# Reading a minibinder's interface with a DUF3846 domain

The surface this binder covers is a mix of exposed strands, loops and a short stretch of helix, with hydrophobic side chains lying among acidic ones. It belongs to the target, a DUF3846 domain-containing protein from Eubacteriales.

Target sequence: MKVLIIEPSFEPREAEIESGLESLQSVVGGNIEAIYPYEDEVAIICNEEGKINGLPLNRSIVMNGETVDIIAGTFLVAGLTKSNFGSLSPELLKKYHDLFYPAELFQIDHHQIKSIKIPPKTKRRSHKSVDDLVR

Starting binder, 81 residues: MIFHTIHRGRLYRFDSATGEGTLIAEFPDEDDHLRALAGAILAAVRERRERGEEPHSYREYRRWLRALRRDPAAVVRRARR

Modelled complex:
């Protein structure tokens, strides 16, 4: 299935993954949870213990100007079907890529979490550091 | 608002208006519970869209979900009472 994968500080990327539980757990790095704050037939799949395990804060989920959640660690956006999670349409891939394109920096203290939007990093192929300049 | 989650092979339903969680089903196969979760979410999204409801009750659901993970028996209390 074709999904968007969003890593902390990085721009969203399209990926083809298997639809089974083990595949989803591998992407998020643990047991999964799903949230579905949108009118589109999509779900956010993230690590259910991400904040407890101290994964880096990734993106705020905002509805009607209000933050309804903050996701910790890598998450993905998948489509919904009657039989399982499924592929995002080209329209939904673009919509949610644009929605999550800005990365966020979070400032945490005892009483509050603040965030600012920042330019995201681009995912690059793993090579020796010197070879990255060719890209 | 109605939420669904899978925890340790069990499908739970949470009603944020009442604060009550219930056990809906149990699955021996982990892929069966994933499919059941996706189907329940799709149905909930379609119903919410039909009604024009705002999806902003996640704070109560998140508190309940954390409690469920610690001790399901403490937060799925209708079956025990």
């Amino acid at each position: 299935m074709k999904v968007l994968i969003i890593e902390p500080s990085f721009e969203p990327r399209e990926a083809e993954i298997e639809s089974g539980l083990e595949s989803l757990q591998s992407v998020v790095g643990g047991n999964i949870e799903a949230i579905y704050p949108y009118e589109d037939e999509v779900a956010i799949i993230c690590n259910e213990e991400g904040k407890i395990n101290g994964l880096p804060l990734n993106r705020s989920i905002v509805m009607n100007g209000e933050t309804v959640d903050i996701i910790a660690g890598t998450f993905l956006v998948a489509g919904l079907t009657k039989s399982n999670f499924g592929s995002l349409s080209p329209e939904l891939l673009k919509k949610y890529h644009d929605l999550f394109y800005p990365a966020e920096l979070f400032q945490i203290d005892h009483h509050q979490i603040k965030s600012i939007k920042i330019p995201p990093k681009t995912k690059r192929r793993s090579h020796k550091s010197v070879d990255d300049l060719v890209r | 608002m109605i939420f669904h989650t899978i925890h340790r092979g069990r499908l739970y339903r949470f009603d944020s208006a009442t604060g009550e969680g219930t056990l809906i089903a149990e699955f021996p196969d982990e892929d069966d519970h994933l499919r059941a979760l996706a189907g329940a979410i799709l149905a909930a999204v379609r119903e919410r869209r039909e009604r024009g409801e705002e999806p902003h009750s996640y704070r109560e659901y998140r508190r309940w979900l954390r409690a469920l993970r610690r001790d399901p028996a403490a937060v799925v209390r209708r079956a025990r009472r």

All structures and binding effects described here come from computer prediction, not laboratory measurement.

The binder's first helix lies across the target's Leu21, Tyr36, Leu80 and Phe85. Its first strand touches the target's Tyr36, and its second helix offers arginines to the target's Glu33, Glu48, Glu66 and Asp69. Each mutant is built on the best design so far, called the template, and compared with it.

## Ala38Arg

What is the expected binding outcome of Ala38Arg?

Prediction: Probably diminished binding. In the template, the binder's Ala38 rests against the target's Asn84 and Phe85. The mutant has no reliable pose, but a long, charged side chain plausibly cannot fit where a methyl group sat. The change is dropped.

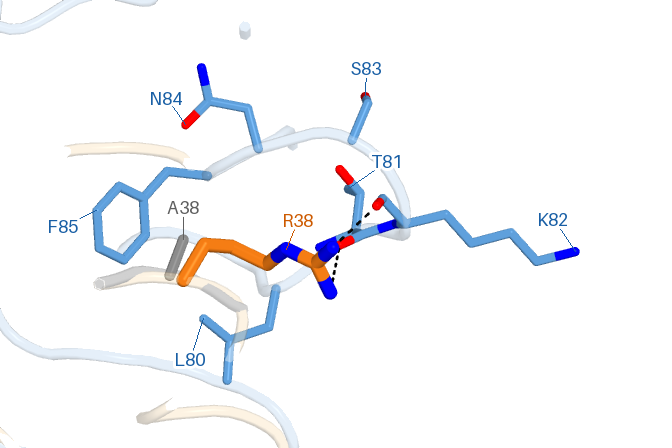
Ala38Arg beside the target's Asn84 and Phe85, with the old side chain gray, the new one orange and target residues blue. The close-ups each come from a single predicted structure, whose polar contacts are dashed; the discussion ignores those that don't recur across predictions.

## Phe3Tyr, Arg35Leu and Leu42Ser

How should Phe3Tyr, Arg35Leu and Leu42Ser compare with the template?

Prediction: Binding is likely much impaired, with no trustworthy pose. On the template's first helix, Arg35 meets the target's Ser83 and Asn84, while Leu42 covers its Glu41, Leu80, Thr81 and Lys82. The binder's Phe3 only grazes the target's Tyr36. Serine would leave much of the leucine's patch bare, though the changes cannot be separated. None is kept.

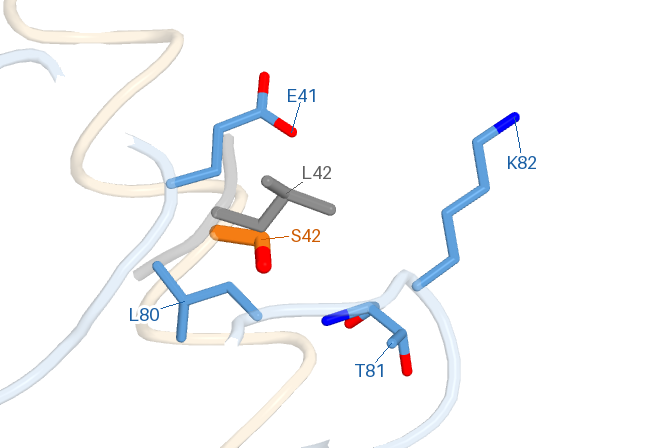
Leu42Ser, laid onto the template's pose, near the target's Glu41, Leu80, Thr81 and Lys82.

## Ala38Ser, Leu42Phe and Pro55Ala

So if we introduce Ala38Ser, Leu42Phe and Pro55Ala, does binding go down?

Prediction: Yes, it drops, and the pose is again uncertain. Serine brings a hydroxyl toward the target's Phe85, phenylalanine adds bulk by its Leu80, and alanine removes the binder's loop proline from against its Met63. Any of these could cost binding, and the template stays.

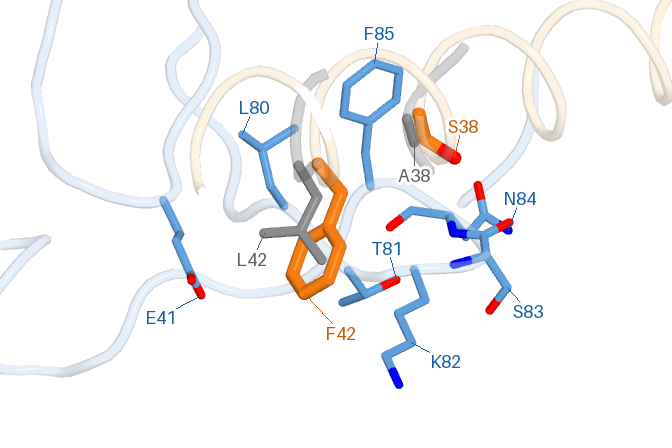
Ala38Ser and Leu42Phe alongside the target's Glu41 and Leu80 through Phe85.

## His33Leu, Arg35Lys and Ile41Met

Do His33Leu, Arg35Lys and Ile41Met make the binder less effective?

Prediction: No, more effective. The binder's Met41 keeps isoleucine's contacts with the target's Tyr36, Leu80 and Phe85 and also reaches its Ala34 and Ile35. A flexible, unbranched chain may fill this hydrophobic hollow better. The binder's Lys35 keeps arginine's partners, and position 33 makes no consistent contact either way. Methionine is a plausible but unproven cause, and all three changes enter the template.

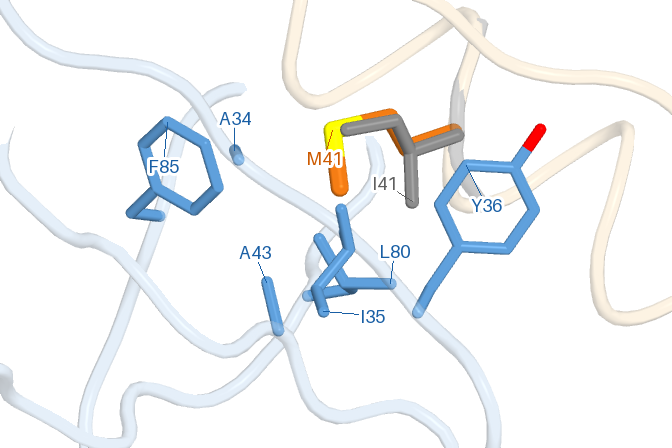
Ile41Met among the target's Ala34, Ile35, Tyr36, Leu80 and Phe85.

## Glu30Asp, Ala38Val and Met41Phe

Do Glu30Asp, Ala38Val and Met41Phe favor binding or disfavor it?

Prediction: They strongly disfavor it. The binder's Phe41 gains the target's Ala43 but loses its Ala34, Ile35 and Phe85. The binder's Val38 adds a contact with the target's Leu80, while the shorter Asp30 scarcely reaches the target's Leu21. The binder's Asp31 also loses its hydrogen bond to that leucine's backbone, suggesting that added bulk unseats the helix. The template stands.

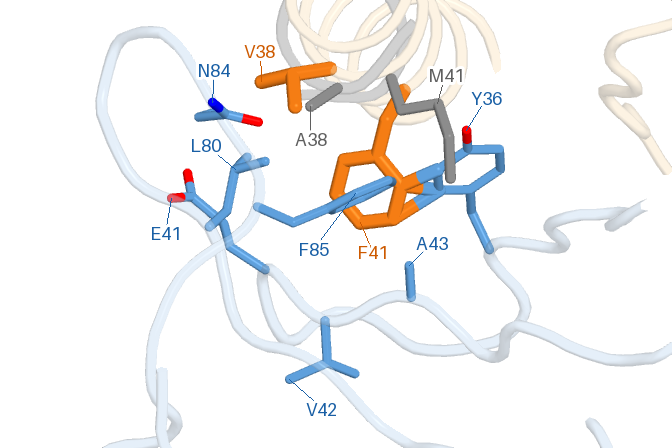
Met41Phe and Ala38Val near the target's Tyr36, Ala43, Leu80 and Phe85.

## Met41Lys, Tyr61Phe and Arg69Ala

What binding outcome should we expect from Met41Lys, Tyr61Phe and Arg69Ala?

Prediction: Probably a large loss, with no dependable pose. Lysine would put a charge in methionine's hydrophobic hollow. On the binder's second helix, Ala69 cannot make arginine's salt bridges to the target's Glu33 and Glu48, while Tyr61 only brushed the target's Ile35 to begin with. Either change in charge could explain the loss. All three are discarded.

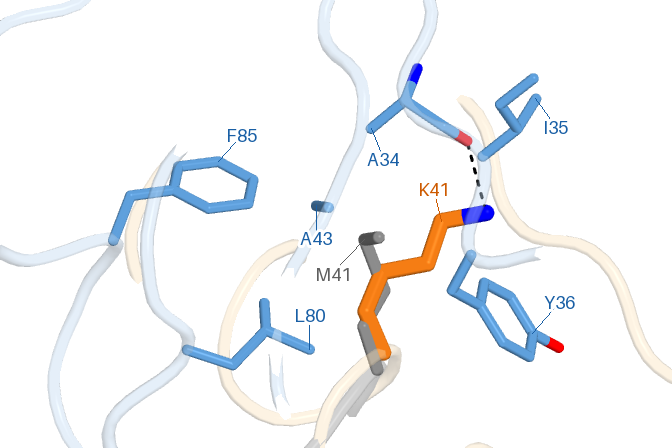
Met41Lys with the target's Ala34, Ile35, Tyr36, Leu80 and Phe85.

## Gly39Gln

Where does Gly39Gln leave binding relative to the template?

Prediction: Likely comparable. The binder's Gly39 hardly touches the target's Thr81 and Lys82, whereas glutamine hydrogen-bonds to the backbone of the target's Lys82 and Ser83. Exposed hydrogen bonds compete with water, which may explain the lack of gain. The change is not adopted.

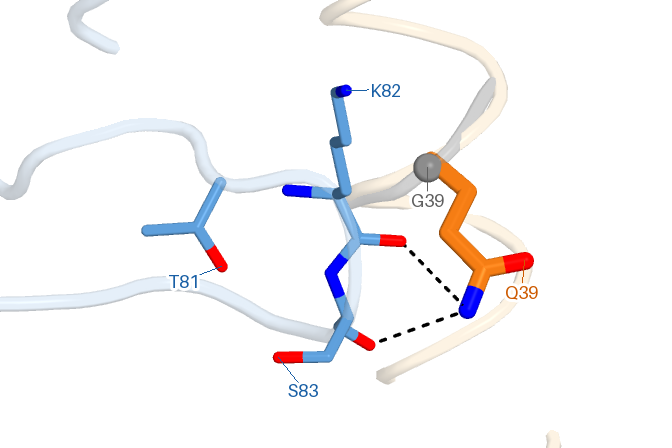
Gly39Gln next to the target's Thr81, Lys82 and Ser83.

## Ile2Arg, Lys35Ser and Leu37Ile

If we make Ile2Arg, Lys35Ser and Leu37Ile, does binding fall?

Prediction: Yes, it falls. The binder's Ser35 trades packing against the target's Ser83 and Asn84 for a hydrogen bond to that serine's backbone. The binder's Arg2 keeps its backbone bond to the target's Tyr36, and Ile37 still meets the target's Phe85. The binder's Asp31 loses its bond to the target's Leu21, so the helix may sit less well. We keep the template.

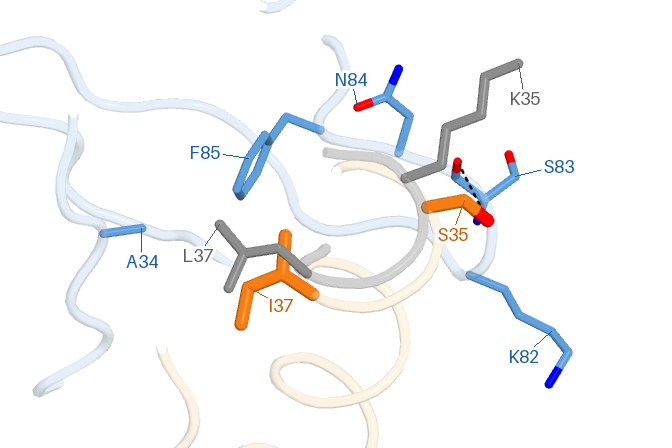
Lys35Ser and Leu37Ile near the target's Ser83, Asn84 and Phe85.

## Phe3Tyr

Does Phe3Tyr render the binder less effective?

Prediction: No, about equally effective. Either ring on the binder's first strand only skims the target's Tyr36, and the added hydroxyl finds no target partner. The template is unchanged.

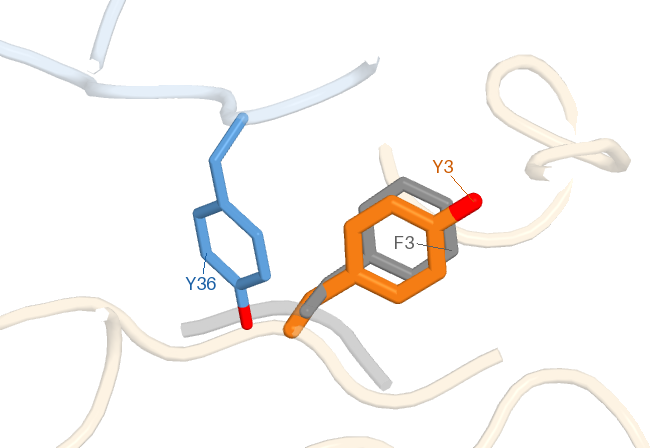
Phe3Tyr beside the target's Tyr36.

## Lys35Glu, Arg48Lys and Glu54Gln

Do Lys35Glu, Arg48Lys and Glu54Gln help binding or hinder it?

Prediction: They hinder it. The binder's Lys48 keeps arginine's hydrogen bonds to the backbone of the target's Tyr36 and Tyr38 but stops packing against Tyr36. The binder's Glu35 retains its contacts yet brings negative charge toward an acidic target, and loop position 54 remains peripheral. Lost packing or reversed charge could be responsible. None carries forward.

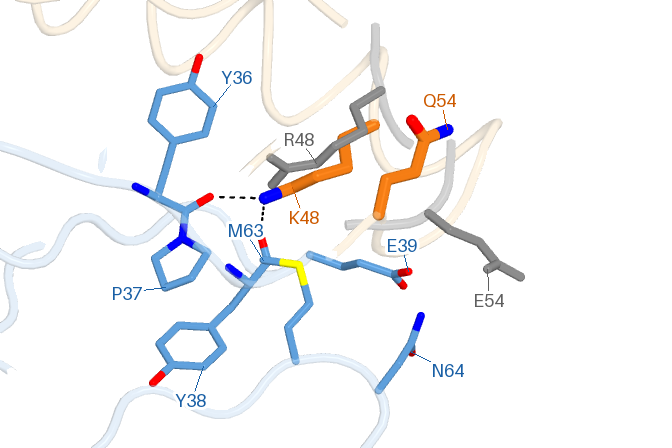
Arg48Lys and Glu54Gln near the target's Tyr36, Tyr38, Met63 and Asn64.

## His4Ile, Asp31Leu and Arg62Gln

What is the expected effect of His4Ile, Asp31Leu and Arg62Gln?

Prediction: Probably weaker binding. The binder's Gln62 replaces salt bridges to the target's Glu33 and Asp69 with a neutral hydrogen bond and packing at that aspartate. The binder's Leu31 cannot bond to the backbone of the target's Leu21, and Ile4 holds the target's Tyr36 by a backbone bond instead of through its side chain. Each removes a polar side-chain interaction, so blame is unclear. The template remains.

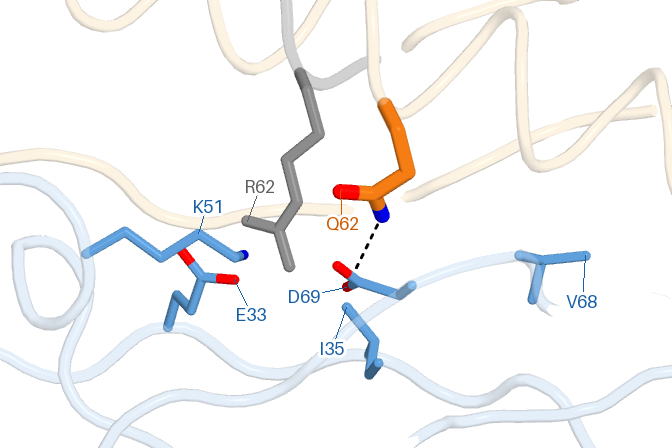
Arg62Gln facing the target's Glu33, Lys51 and Asp69.

## Leu34Phe, Ala38Ile and Arg69Asn

How do Leu34Phe, Ala38Ile and Arg69Asn fare against the template?

Prediction: Binding is likely far poorer. The binder's Asn69 still touches the target's Glu48 but forfeits the salt bridges to it and to Glu33. The binder's Phe34 keeps leucine's partners, including the target's Leu21 and Phe85, and Ile38 adds the target's Ser83. Yet the binder's Ile2 and Asp31 lose hydrogen bonds, hinting that larger residues displace it. These changes are set aside.

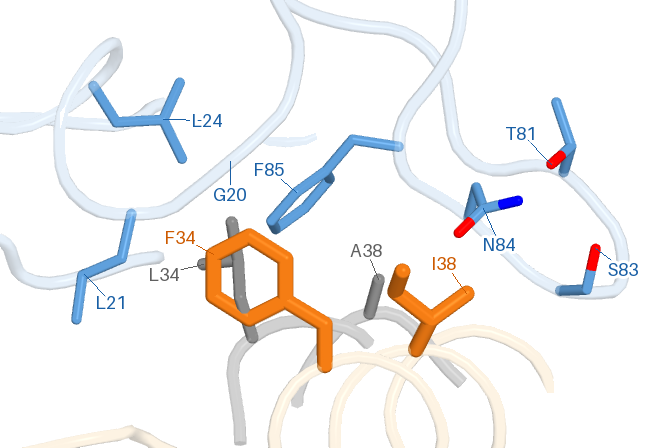
Leu34Phe and Ala38Ile against the target's Leu21, Leu24, Asn84 and Phe85.

## Ile6Lys

So if we introduce Ile6Lys, does binding go down?

Prediction: No, it goes up. On the binder's first strand, isoleucine barely reaches the target's Ile32 and Glu48, whereas lysine packs against that Ile32. The binder's Leu34 also shifts onto it, leaving the target's Gly20 and Leu24. Lysine's long hydrocarbon stem and positive tip plausibly suit a hydrophobic spot on an acidic surface. This mutant becomes the template.

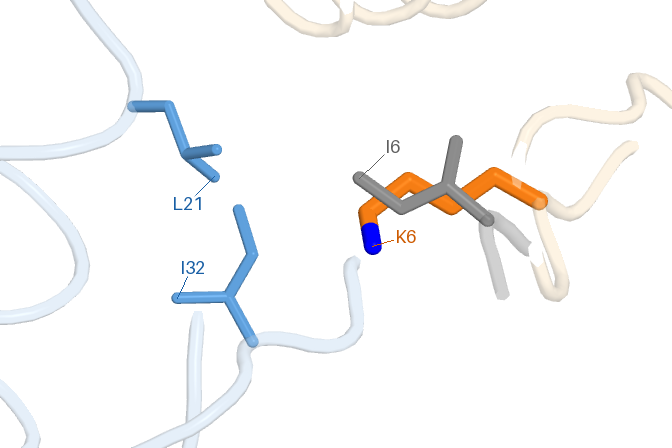
Ile6Lys near the target's Leu21 and Ile32.

## Phe3Tyr, Pro55Glu and Tyr58Ser

Do Phe3Tyr, Pro55Glu and Tyr58Ser leave the binder less effective?

Prediction: Yes, less effective. The template's Pro55 and Tyr58 together cover the target's Met63, Asn64, Glu66, Val68 and Asp69. Glutamate makes only glancing contact, and serine offers just a hydrogen bond to the backbone of the target's Val68. The binder's position 3 stays marginal, so lost ring packing is the likelier cause. The mutant is dropped.

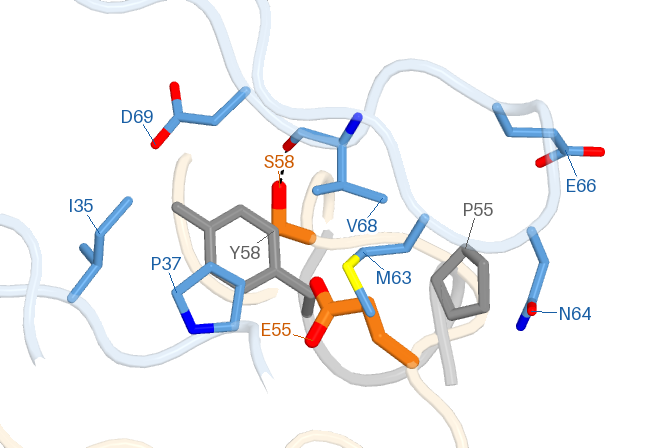
Tyr58Ser and Pro55Glu by the target's Met63, Glu66, Val68 and Asp69.

## Lys35Arg, Pro55Val and Arg59Ala

Do Lys35Arg, Pro55Val and Arg59Ala favor binding or disfavor it?

Prediction: Neither, it seems. The binder's Val55 keeps hydrophobic contact with the target's Met63 and gains its Pro37, while the binder's Arg35 matches lysine's contacts. The binder's Ala59 gives up a salt bridge to the target's Glu66, so that bridge may be dispensable, or its loss offset. The template holds.

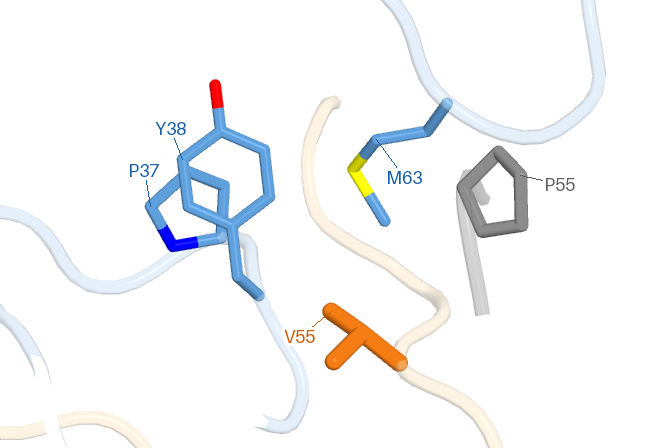
Pro55Val, with the old binder laid onto the new pose, near the target's Pro37, Tyr38 and Met63.

## Phe3Tyr, Gly39Gln and Glu54Gln

What outcome is expected from Phe3Tyr, Gly39Gln and Glu54Gln?

Prediction: Probably improved binding. The binder's Gln39 packs against the target's Lys82 and Ser83 and bonds to their backbone. The binder's Gln54 sheds a negative charge and hydrogen-bonds to the target's Glu39, while Tyr3 brushes the target's Tyr36 and Met63. Phe3Tyr and Gly39Gln were each neutral on an earlier template, so the gain may depend on Glu54Gln, the combination or the new background. All three are carried forward.

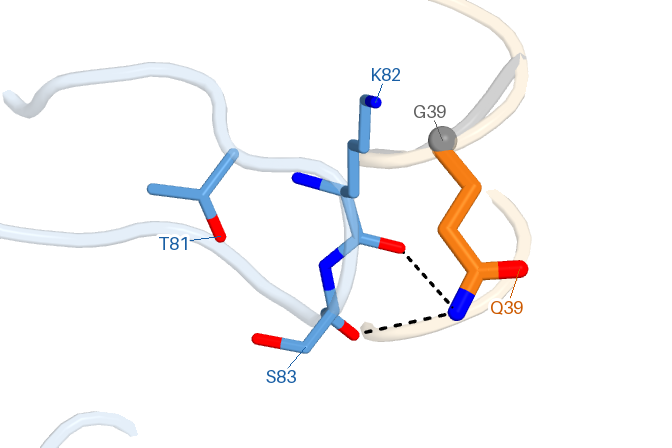
Gly39Gln alongside the target's Thr81, Lys82 and Ser83.

## Glu30Gln, Leu34His and Gln39Phe

Relative to the template, how should Glu30Gln, Leu34His and Gln39Phe bind?

Prediction: Likely much worse. The binder's more polar His34 loses leucine's contact with the target's Phe85. The binder's Phe39 still touches the target's Lys82 but cannot make glutamine's hydrogen bonds, and Gln30 nearly lets go of the target's Leu21. These losses along one helix may add up. None is retained.

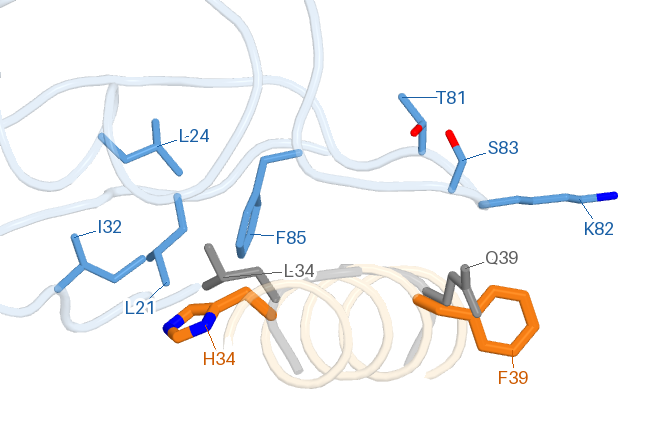
Leu34His and Gln39Phe near the target's Leu21, Ile32, Lys82 and Phe85.

## Arg59Lys

If we swap in Arg59Lys, does binding drop?

Prediction: No, it holds steady. The binder's Lys59 preserves the salt bridge to the target's Glu66 and the packing against its Val68, losing only a hydrogen bond to its Thr67 backbone. As the earlier alanine also suggests, this position seems tolerant. The template keeps arginine.

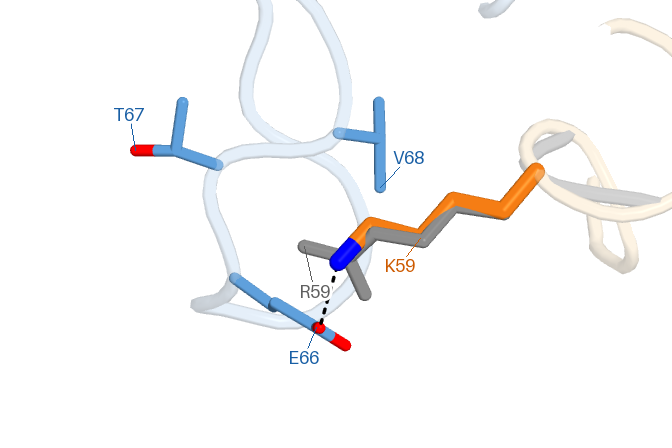
Arg59Lys beside the target's Glu66, Thr67 and Val68.

## Met1Ile, His4Phe and Lys35Arg

Do Met1Ile, His4Phe and Lys35Arg make the binder less effective?

Prediction: Yes, far less effective. The binder's Phe4 keeps the backbone bond to the target's Tyr36 but lacks histidine's side-chain hydrogen bond. The binder's Ile1 loses a faint touch on that tyrosine, and Arg35 meets the target's Asn84 as lysine did. The binder's Gln54 and Pro55 also lose contact with the target's Glu39. These modest differences do not fully explain so large a drop. The changes are rejected.

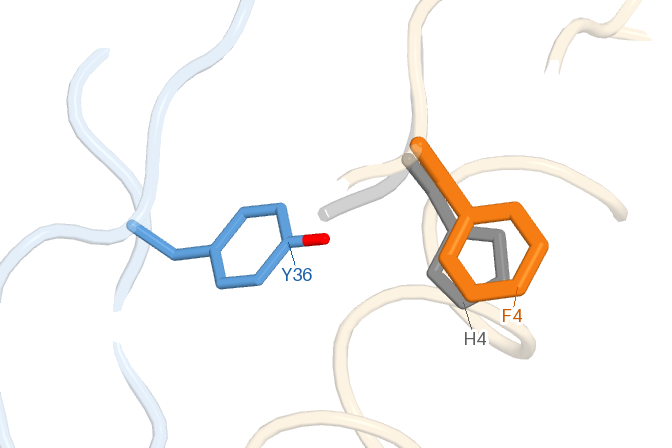
His4Phe next to the target's Tyr36.

## What the target wants from a binder

The best design carries Phe3Tyr, Ile6Lys, His33Leu, Arg35Lys, Gly39Gln, Ile41Met and Glu54Gln. It is predicted to bind far better than the starting design, with a confidently modelled interface.

Final sequence: MIYHTKHRGRLYRFDSATGEGTLIAEFPDEDDLLKALAQAMLAAVRERRERGEQPHSYREYRRWLRALRRDPAAVVRRARR

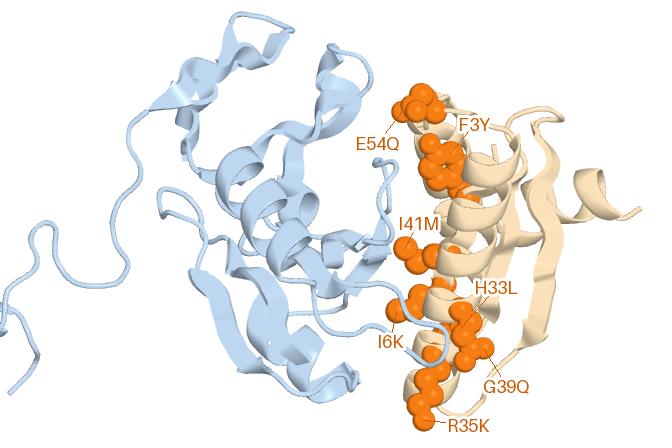
The whole final complex, with the target pale blue, the binder pale orange and side chains that differ from the start as orange spheres.

The predictions favor a closely fitting hydrophobic face on the binder's first helix: Leu34, a small Ala38, a flexible Met41 and Leu42, set against the target's Leu21, Tyr36, Leu80 and Phe85. The binder's Pro55 and Tyr58 extend that packing over the target's Met63 and Val68.

Around this core, they favor positive or neutral polar side chains. The binder's Lys6, the only gain traced to a single change, lies against the target's Ile32. The binder's Arg46 and Arg49 pair with the target's Glu41, and Arg62 and Arg69 with its Glu33, Asp69 and Glu48. The binder's His4, Asp31, Gln39, Arg48 and Gln54 supply hydrogen bonds, while positions 3 and 59 appear forgiving.

The predictions argue against enlarging the binder's position 38, putting rings or charges at 41, shrinking 42 or 58, and removing the positive charge at 62 or 69. Apart from Ala38Arg, these cautions come from combined changes, so they are less certain for any one position.